Substitutions in an antibody Fv modelled against a FeoA-like domain

The target, a ferrous iron transporter FeoA-like domain-containing protein from Gammaproteobacteria: MIKHNTSTKAFPLVMASKGEWVEIVGVTGGQVWENELVELGLIDGKKIQICHNYRASGMVVIHKGTRVALGKMLVHKVMVVPVLN

The starting Fv, with heavy and light chains each numbered sequentially: VH: QVQLVQSGAEVKKPGSSVKVSCKASGGTFNNYSISWVRQAPGQGLEWMGWINPLLDATNYAQKFQGRVIITADESSNTAYMELNSLKSEDTAVYYCAKPLPIGKGPYIGTITNLAAIWGQGTMVTVSS VL: DIVLTQTPLSLPVSLGDQASISCRSSQSFLDSDGNNYFHWYLQKPGQSPKLLIYKVSNRYSGVPDRFSGSGSGTDFTLKISRVEAEDLGVYFCSQETHDFFLTFGAGTKLELK

The two are predicted to dock like this:
């Protein structure tokens, strides 16, 4: 029994809407930007809020009371799920 | 330490344009905002706009919308501010400014438009 | 559009005096991260502005502890507990908006009596 939330599918961060809360569940395809995410504490299980969406060019999120910009290389690679109430 | 070095003073005629450069030395600016702020003689500070290369984003103050163009060349760590259709009221010192870097590398970083580091200023005089 | 109103516009002091500068914002800007991006700058004669206080009350690196910032909502205050000669100049308040726009107050000139 492997999946613990089969009703919730992960999606790229770029698809999240302004104001939405999401939970990071993984990063696809890259080791270089994984290190940058870890340095800022943006790791699996962390909940973040979308502050601004610049479409494919990037996003600004709120994490631990700090605004964090993620560039175009990351917004398609960070996988998230909605935060459930 | 990162320093911002601006291009030299310019004297311009009304109706012309000016392009001021701002080069980051001792580091890079490609993950961080660069703002432009001007100050007319004896007057206060007036924010004109910024560019954030990480987000590929620019914003301009409403007063300057349509007359100002802010760009950046990441390969040379240089930002530019071009002001068109100059008038005598545009006579001012033009500053670039940026926040301190937080985070590592070109893909992610904390974001603010806090003006922690300022260039030396560029005097632009508009006279007939 | 946001307007910052500084008072006073001119503040004559003697060295050693306590000084207080007020700034009122036309609207409150508490960001969704719980911070207010309200800042104070000092511009000494012939120099570029320098950051003093960021996010209401945090002293920037190298700023003496005689400077303190406070406030909430729309009302903010910069205090200097004992004015020194190097503190003379023009003080600007500044507000960063949710979209990273900056607005500056008109400035307060701190000068000797």
């Amino acid at each position: 029994m492997i999946k613990h939330n089969t009703s919730t599918k992960a999606f790229p961060l770029v698809m999240a809407s302004k104001g939405e809360w999401v939970e990071i569940v993984g990063v696809t395809g890259g080791q270089v930007w994984e290190n940058e995410l870890v340095e800022l504490g943006l790791i699996d299980g962390k909940k973040i809020q979308i502050c601004h969406n610049y479409r494919a060019s990037g996003m600004v999120v709120i994490h631990k009371g700090t605004r964090v910009a993620l560039g175009k290389m990351l917004v398609h690679k960070v996988m998230v799920v909605p935060v459930l109430n | 330490q990162v320093q911002l070095v601006q291009s030299g003073a310019e004297v311009k005629k009304p109706g012309s344009s000016v392009k001021v450069s701002c080069k980051a030395s001792g580091g890079t600016f490609n993950n961080y905002s660069i703002s432009w702020v001007r100050q007319a003689p004896g007057q206060g500070l007036e924010w004109m706009g910024w560019i954030n290369p990480l987000l590929d984003a620019t914003n301009y103050a409403q007063k300057f919308q349509g007359r100002v163009i802010i760009t950046a060349d990441e390969s040379s760590n240089t930002a530019y501010m071009e002001l068109n259709s100059l008038k005598s009221e545009d006579t001012a010192v033009y500053y670039c400014a940026k926040p301190l870097p937080i985070g590592k590398g070109p893909y992610i970083g904390t974001i603010t438009n806090l003006a922690a580091i300022w260039g030396q200023g560029t005097m632009v005089t508009v006279s007939s | 559009d946001i307007v910052l109103t500084q008072t006073p516009l001119s503040l004559p002091v003697s060295l050693g005096d306590q000084a207080s500068i007020s700034c009122r914002s036309s609207q409150s800007f508490l960001d969704s991260d719980g911070n207010n991006y309200f800042h104070w700058y000092l511009q000494k004669p012939g120099q570029s502005p320098k950051l003093l206080i960021y996010k209401v009350s945090n002293r920037y690196s190298g700023v003496p502890d005689r400077f303190s910032g406070s406030g909430s909502g729309t009302d903010f205050t910069l205090k200097i507990s004992r004015v020194e000669a190097e503190d003379l100049g023009v003080y600007f308040c500044s507000q960063e908006t949710h979209d990273f726009f900056l607005t500056f107050g008109a400035g307060t000139k701190l000068e000797l009596k």

The site combined a strand surface around target V60, R67 and A69 with a helical patch including W33, E36, L40 and L74. Heavy-chain CDR-H3 reached across both, CDR-H2 lay near target Y54 and A69, and the light chain gathered around target R67.

Every structure and binding outcome here was computed, and nothing was measured. Each step modified the parent, meaning the best design up to then.

Step 1 made heavy-chain A to V at position 57, G to A at 109 and I to V at 111, plus light-chain H to E at 98. The predicted call was better. Heavy-chain V57 still packed on target Y54, and A109 and V111 kept their backbone hydrogen bonds to target A69 and R67. V111 packed less widely than isoleucine had, and light-chain 98 lost its backbone bond to target H52. These contacts did not explain the gain. All four substitutions were carried forward.

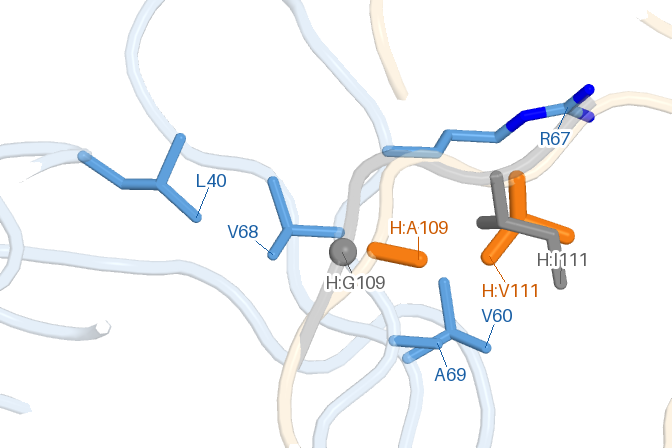
Heavy-chain I to V at 111 and G to A at 109 near target V60, R67 and A69, with old side chains gray, new ones orange and target residues blue. Throughout, dashed lines are the polar contacts of just the one model drawn; only those that persist from model to model count as bonds in the text.

Step 2, heavy-chain K to E at position 104 with light-chain N to T at 35, was set against the parent, and predicted binding was indistinguishable. The lysine had only grazed target E39, so reversing its charge probably disturbed little in this pose. The shorter threonine gave up a hydrogen bond to the target G65 backbone, while heavy-chain P106 picked up packing on target E36. The parent stayed.

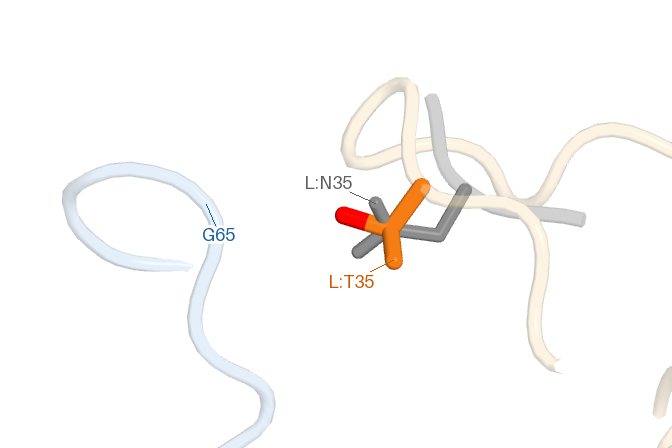
Light-chain N to T at 35 beside target G65.

In step 3, heavy-chain I to M at position 108 with light-chain E to D at 96 was predicted to be detrimental. Methionine covered the same target residues, E36, L37, L40, L70 and L74, but lost the backbone hydrogen bond to E36. The aspartate kept the salt bridge to target R67, while heavy-chain V111 lost a bond to that arginine. Even conservative swaps seemed able to loosen the surrounding hydrogen bonds, and both were dropped.

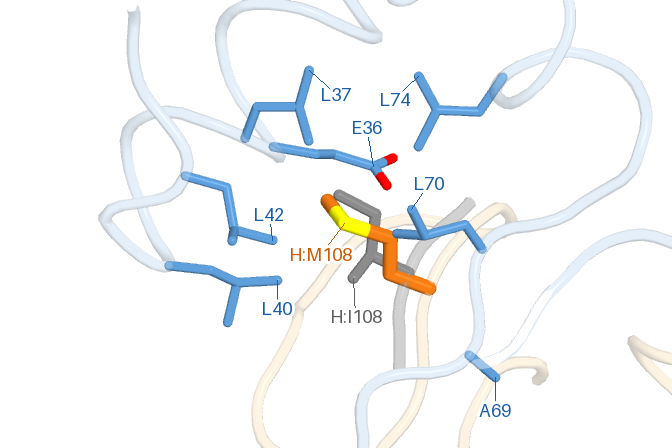
Heavy-chain I to M at 108 among target E36, L37, L40, L70 and L74.

With step 4's heavy-chain I to Y at position 108 and light-chain T to D at 97 in place, the model appeared to outbind the parent. Tyrosine kept target L40 and L70, left E36, L37 and L74, and reached L42, V68 and H63, hydrogen-bonding to the histidine. A ring with a polar tip plausibly suited a greasy pocket with histidine at its edge. Light-chain 97 went from no steady contact to brushing target R67, and D33 gained a bond to that arginine's backbone. The credit could not be divided, and the pair became part of the parent.

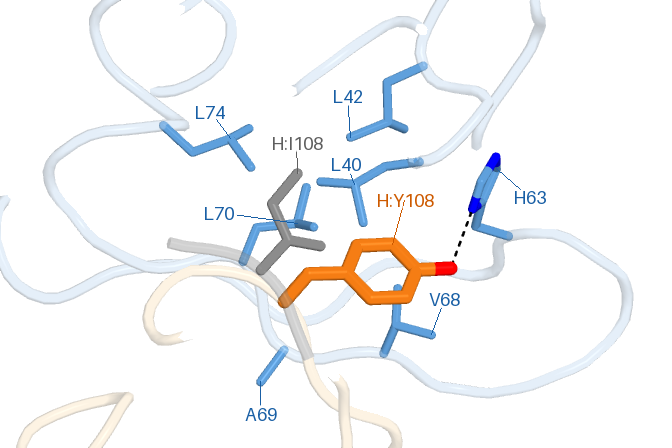
Heavy-chain I to Y at 108 among target L40, L42, H63, V68 and L70.

Step 5 made light-chain S to I at position 32 and N to Q at 35, and the predicted call was worse. Serine had only skimmed target I62, whereas isoleucine packed on Q49, C51 and I62. Position 35 remained marginal. Light-chain D33, however, lost its packing on target T66 and its bond to the R67 backbone, which may have outweighed the added hydrophobic contact. Neither was kept.

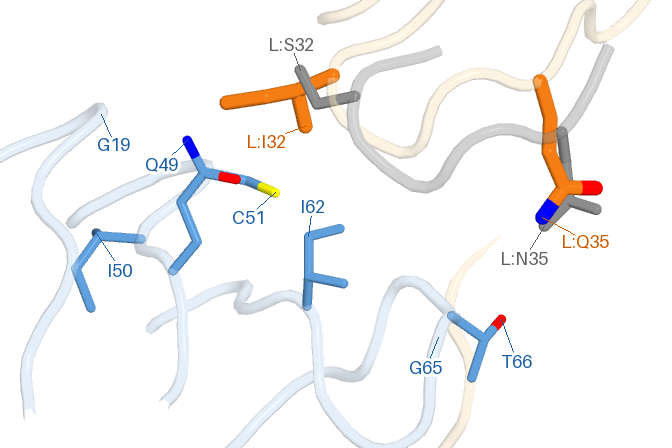
Light-chain S to I at 32 and N to Q at 35 near target Q49, C51, I62 and G65.

The step 6 variant, heavy-chain T to K at position 110 with light-chain S to R at 32, could not be told from the parent in predicted binding. Lysine packed on target T66, which threonine had touched only lightly. Arginine brushed a wider area, including target K18, Q49 and I62, without settling. Both positions apparently had room for long charged side chains, but the parent stayed.

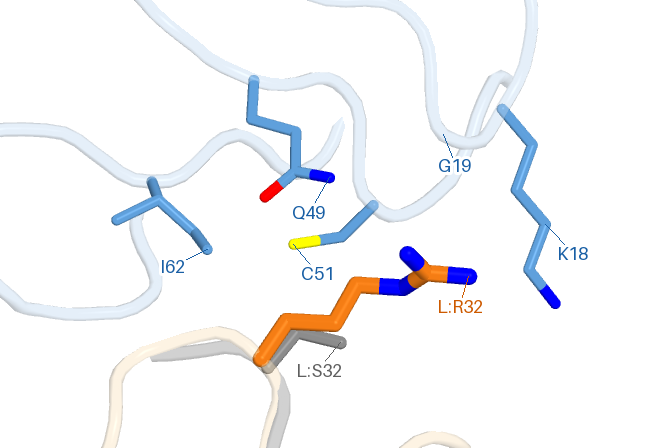
Light-chain S to R at 32 near target K18, Q49, C51 and I62.

Applied in step 7, heavy-chain G to T at position 103 and light-chain F to L at 29 were predicted to be neutral. Neither position held a steady target contact before or after. Around target R67, light-chain D97 gained a backbone hydrogen bond and D31 lost packing, perhaps an even trade. The parent was unchanged.

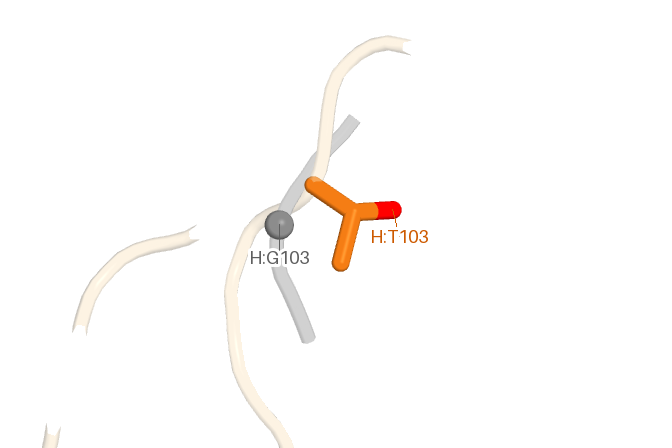
Heavy-chain G to T at 103, with no target residue close enough to draw.

With heavy-chain V to D at position 111 and light-chain D to W at 33, the step 8 model fell far short of the parent. Aspartate kept the backbone pairing with target R67 but lost valine's packing on V60, R67 and V68, as might be expected of a charge on a hydrophobic surface. Tryptophan gave up the light-chain hold on target T66 and R67 and lay against W21, I62, H63 and K64. Heavy-chain Y108 also lost target H63. Both were discarded.

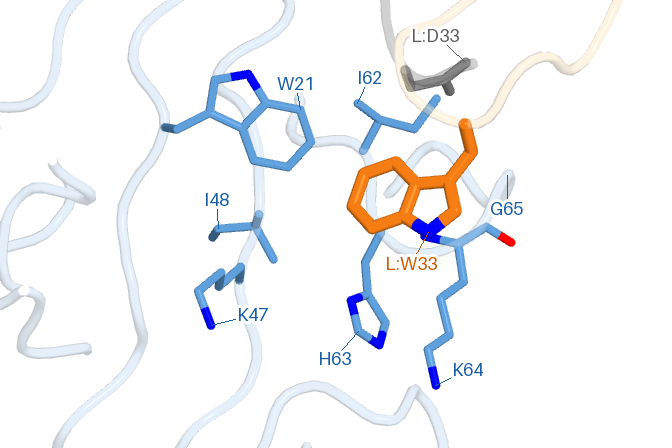
Light-chain D to W at 33 near target W21, I62, H63 and K64, with the old binder overlaid on the new pose.

Step 9 combined heavy-chain Y to G at position 108 and T to D at 112 with light-chain D to K at 33 and F to Q at 100. The predicted call was far worse. No reliable pose emerged, so new contacts could not be read. The set removed the pocket-filling tyrosine, reversed a charge beside target R67, and took away the phenyl ring on target H52, V60 and R67. Any of these could have mattered, and nothing was kept.

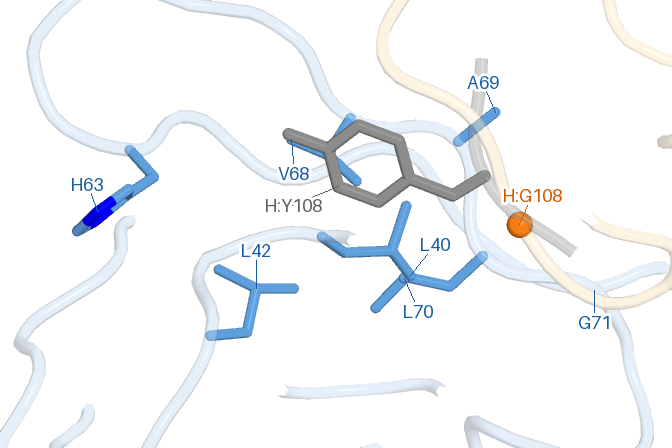
Heavy-chain Y to G at 108 with target L40, L42, H63, V68 and L70.

Step 10, heavy-chain Y to G at position 107 with light-chain D to A at 31, was compared with the parent and predicted to be inferior. Tyrosine had packed on target W33, M73 and L74 and paired with the G71 backbone, while glycine made no steady contact. Alanine could not keep the salt bridge to target R67. Neighboring heavy-chain Y108 also lost part of its pocket, suggesting that the two tyrosines supported each other. The pair was dropped.

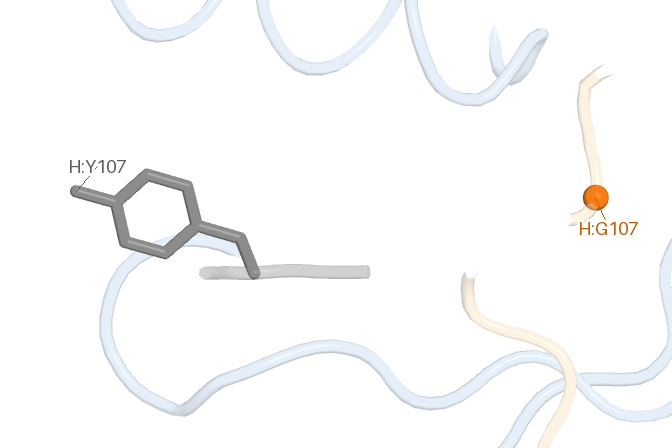
Heavy-chain Y to G at 107, with the old binder overlaid on the new pose and no target residue close enough to draw.

In step 11, heavy-chain Y to I at position 107 with light-chain E to Q at 98 was predicted to hurt binding. Isoleucine kept target W33, L74 and the G71 backbone bond, trading M73 for E36. Light-chain 98, by now bonded to target H52 again through its backbone, kept that link. Yet heavy-chain Y108 lost target H63 and L70, so hydrophobicity alone at 107 may not have been enough to hold the loop. The parent stayed.

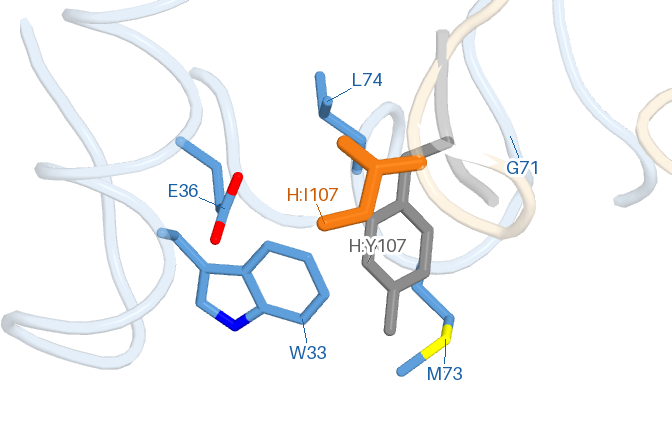
Heavy-chain Y to I at 107 against target W33, E36, G71 and L74.

With only heavy-chain L to F at position 54, the step 12 model appeared to underperform the parent. The ring extended leucine's contact with target A69 to L70 and G71, but neighboring heavy-chain L55 lost target M59. The extra bulk perhaps unsettled CDR-H2, and leucine was retained.

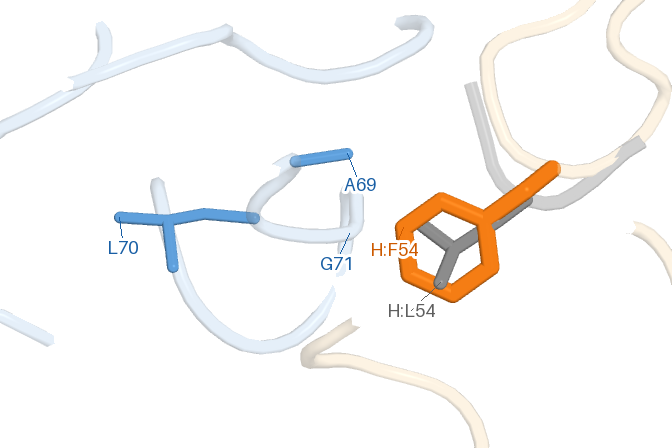
Heavy-chain L to F at 54 beside target A69, L70 and G71.

Step 13 made heavy-chain V to W at position 111 and light-chain D to M at 33, and the predicted call was far worse. Tryptophan covered valine's partners plus target A69, but lost a backbone bond to R67. Methionine packed on target W21 and I62 and abandoned T66 and R67. As in step 8, heavy-chain L55 lost target V60 and Y108 lost target H63. Both steps changed the same two positions, so the blame could not be split. Neither substitution was kept.

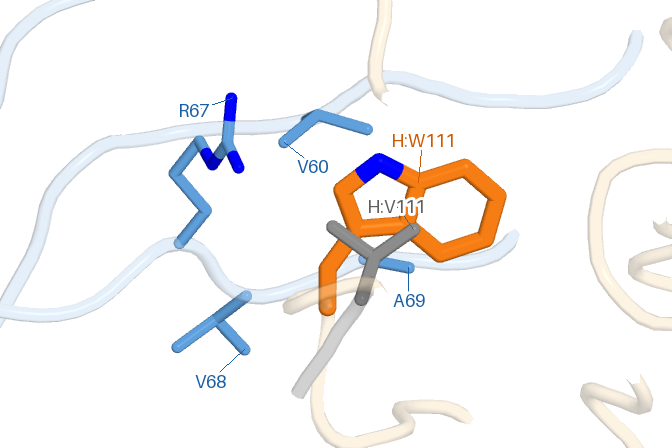
Heavy-chain V to W at 111 against target V60, R67, V68 and A69.

The step 14 variant, heavy-chain Y to P at position 107 alone, was set against the parent, and its predicted binding was far inferior. The packing on target W33, M73 and L74 and the G71 backbone bond all vanished, and heavy-chain Y108 lost target L70. Proline has no backbone NH and restricts loop geometry, which probably compounded the loss of the aromatic ring. Tyrosine stayed.

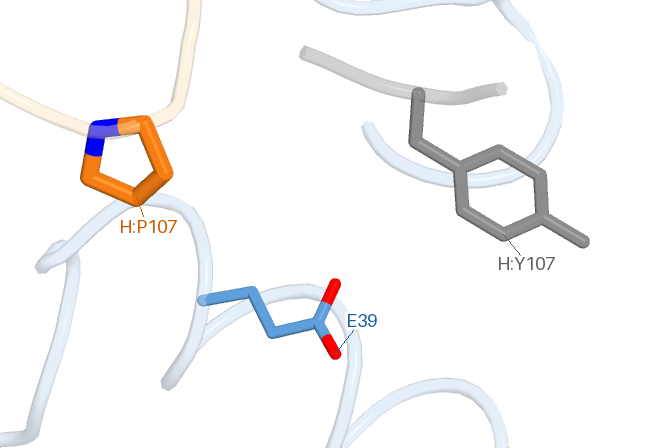
Heavy-chain Y to P at 107 with target E39, the old binder overlaid on the new pose.

Applied alone in step 15, heavy-chain P to L at position 53 was predicted to be beneficial. Neither residue made steady target contact, so the contacts offered no explanation. Removing proline may have let CDR-H2 seat L54 and L55 more comfortably, but that is a guess. This became the parent.

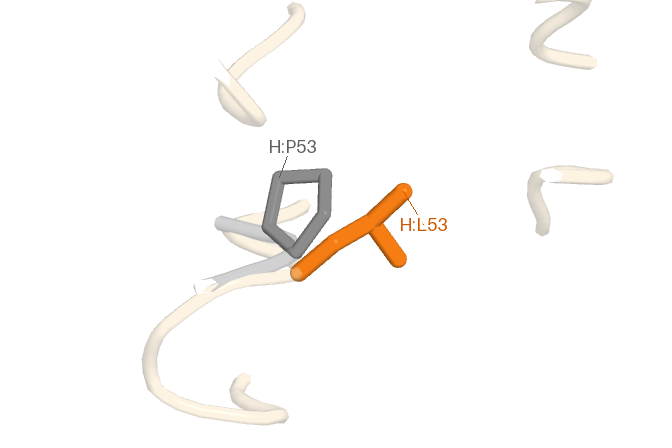
Heavy-chain P to L at 53, with no target residue close enough to draw.

With heavy-chain T to A at position 112 and light-chain Y to T at 37, the step 16 model badly underperformed the parent. Heavy-chain 112 lost only a faint touch on target R67. The tyrosine had packed on that arginine and hydrogen-bonded to target T66, and threonine seemed too short for either job. Farther away, heavy-chain K104 and Y107 lost their polar links to target E36. Both substitutions were dropped.

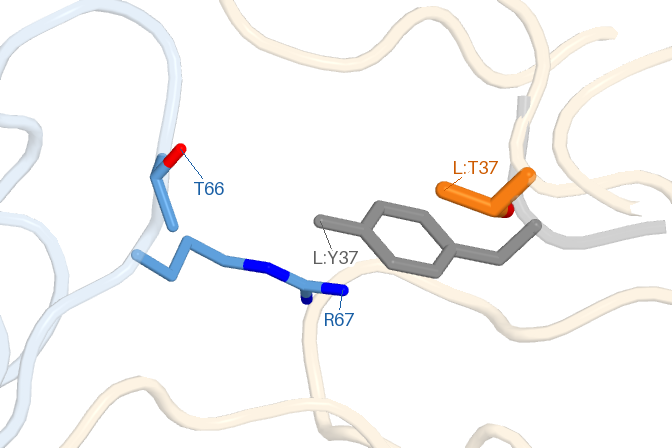
Light-chain Y to T at 37 near target T66 and R67.

Step 17 combined heavy-chain K to R at position 104 and A to M at 109 with light-chain Y to D at 37 and F to E at 100. The predicted call was far worse. In this parent the lysine formed salt bridges with target E36 and E39, and arginine held neither. Methionine kept the backbone bond to target A69. Both new acids formed salt bridges with target R67, but light-chain contacts with target T66, H52 and V60 went with the rings. Extra charge pairing apparently could not offset these losses, and the parent stayed.

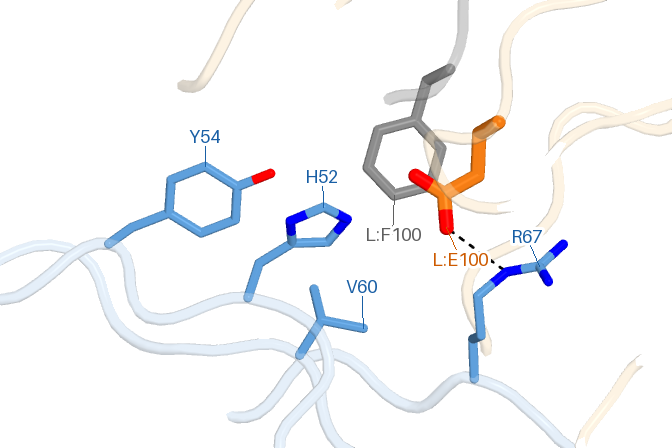
Light-chain F to E at 100 among target H52, Y54, V60 and R67.

The step 18 variant carried heavy-chain Y to M at position 108 with light-chain D to E at 31, Y to Q at 37 and E to T at 98, and its predicted binding was far inferior to the parent's. Methionine returned to the old isoleucine footprint around target E36, L37 and L74, giving up L42, H63 and V68. Light-chain E31 kept the salt bridge to target R67 and T98 the backbone bond to target H52, but Q37 made no steady contact. Heavy-chain K104 also lost its salt bridges. Removing the tyrosines was the likeliest cause, though it was not isolated, and the set was discarded.

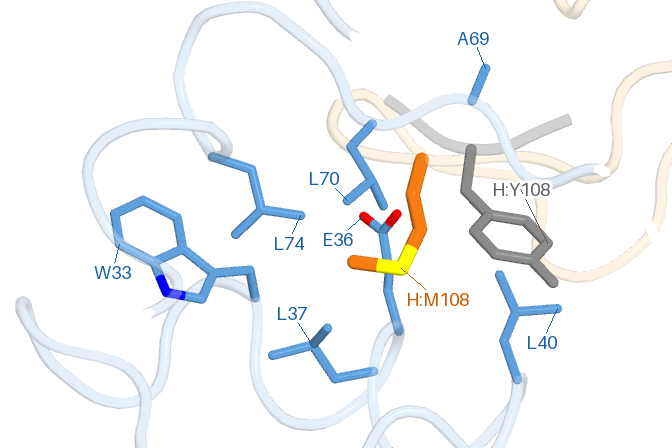
Heavy-chain Y to M at 108 among target E36, L37, L40, L70 and L74.

The best design overall was the one from step 15: VH: QVQLVQSGAEVKKPGSSVKVSCKASGGTFNNYSISWVRQAPGQGLEWMGWINLLLDVTNYAQKFQGRVIITADESSNTAYMELNSLKSEDTAVYYCAKPLPIGKGPYYATVTNLAAIWGQGTMVTVSS VL: DIVLTQTPLSLPVSLGDQASISCRSSQSFLDSDGNNYFHWYLQKPGQSPKLLIYKVSNRYSGVPDRFSGSGSGTDFTLKISRVEAEDLGVYFCSQEDEDFFLTFGAGTKLELK

It carried the substitutions of steps 1, 4 and 15, had a confidently modelled interface, and was predicted to bind far better than the start.

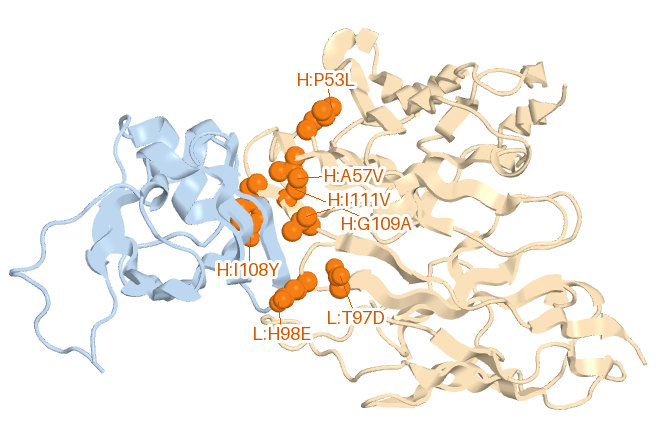
The whole final complex, with the target pale blue, the binder pale orange and side chains that differ from the start as orange spheres.

For this target, the predictions favored a CDR-H3 that paired its backbone with target R67, A69 and G71 through heavy-chain 111, 109 and 107. They favored tyrosine at heavy-chain 107 against target W33 and L74, tyrosine at 108 between target L40, L42, V68, L70 and H63, and a compact hydrophobic residue at 111 over target V60. In CDR-H2, leucine beat phenylalanine at 54 and proline at 53. Heavy-chain K104 paired with target E36 and E39 in the best model, though it had been dispensable earlier.

Around target R67, the favored light chain combined acids at 31, 33 and 96 with aromatic rings at 37 and 100, although these were only ever changed alongside other positions. The predictions argued against proline at heavy-chain 107 and, less cleanly, against removing any of those tyrosines, putting charge or bulk at heavy-chain 111, replacing light-chain D33, or trading the rings around target R67 for more acids. Wider packing at one residue was a poor guide when its neighbors lost their hold.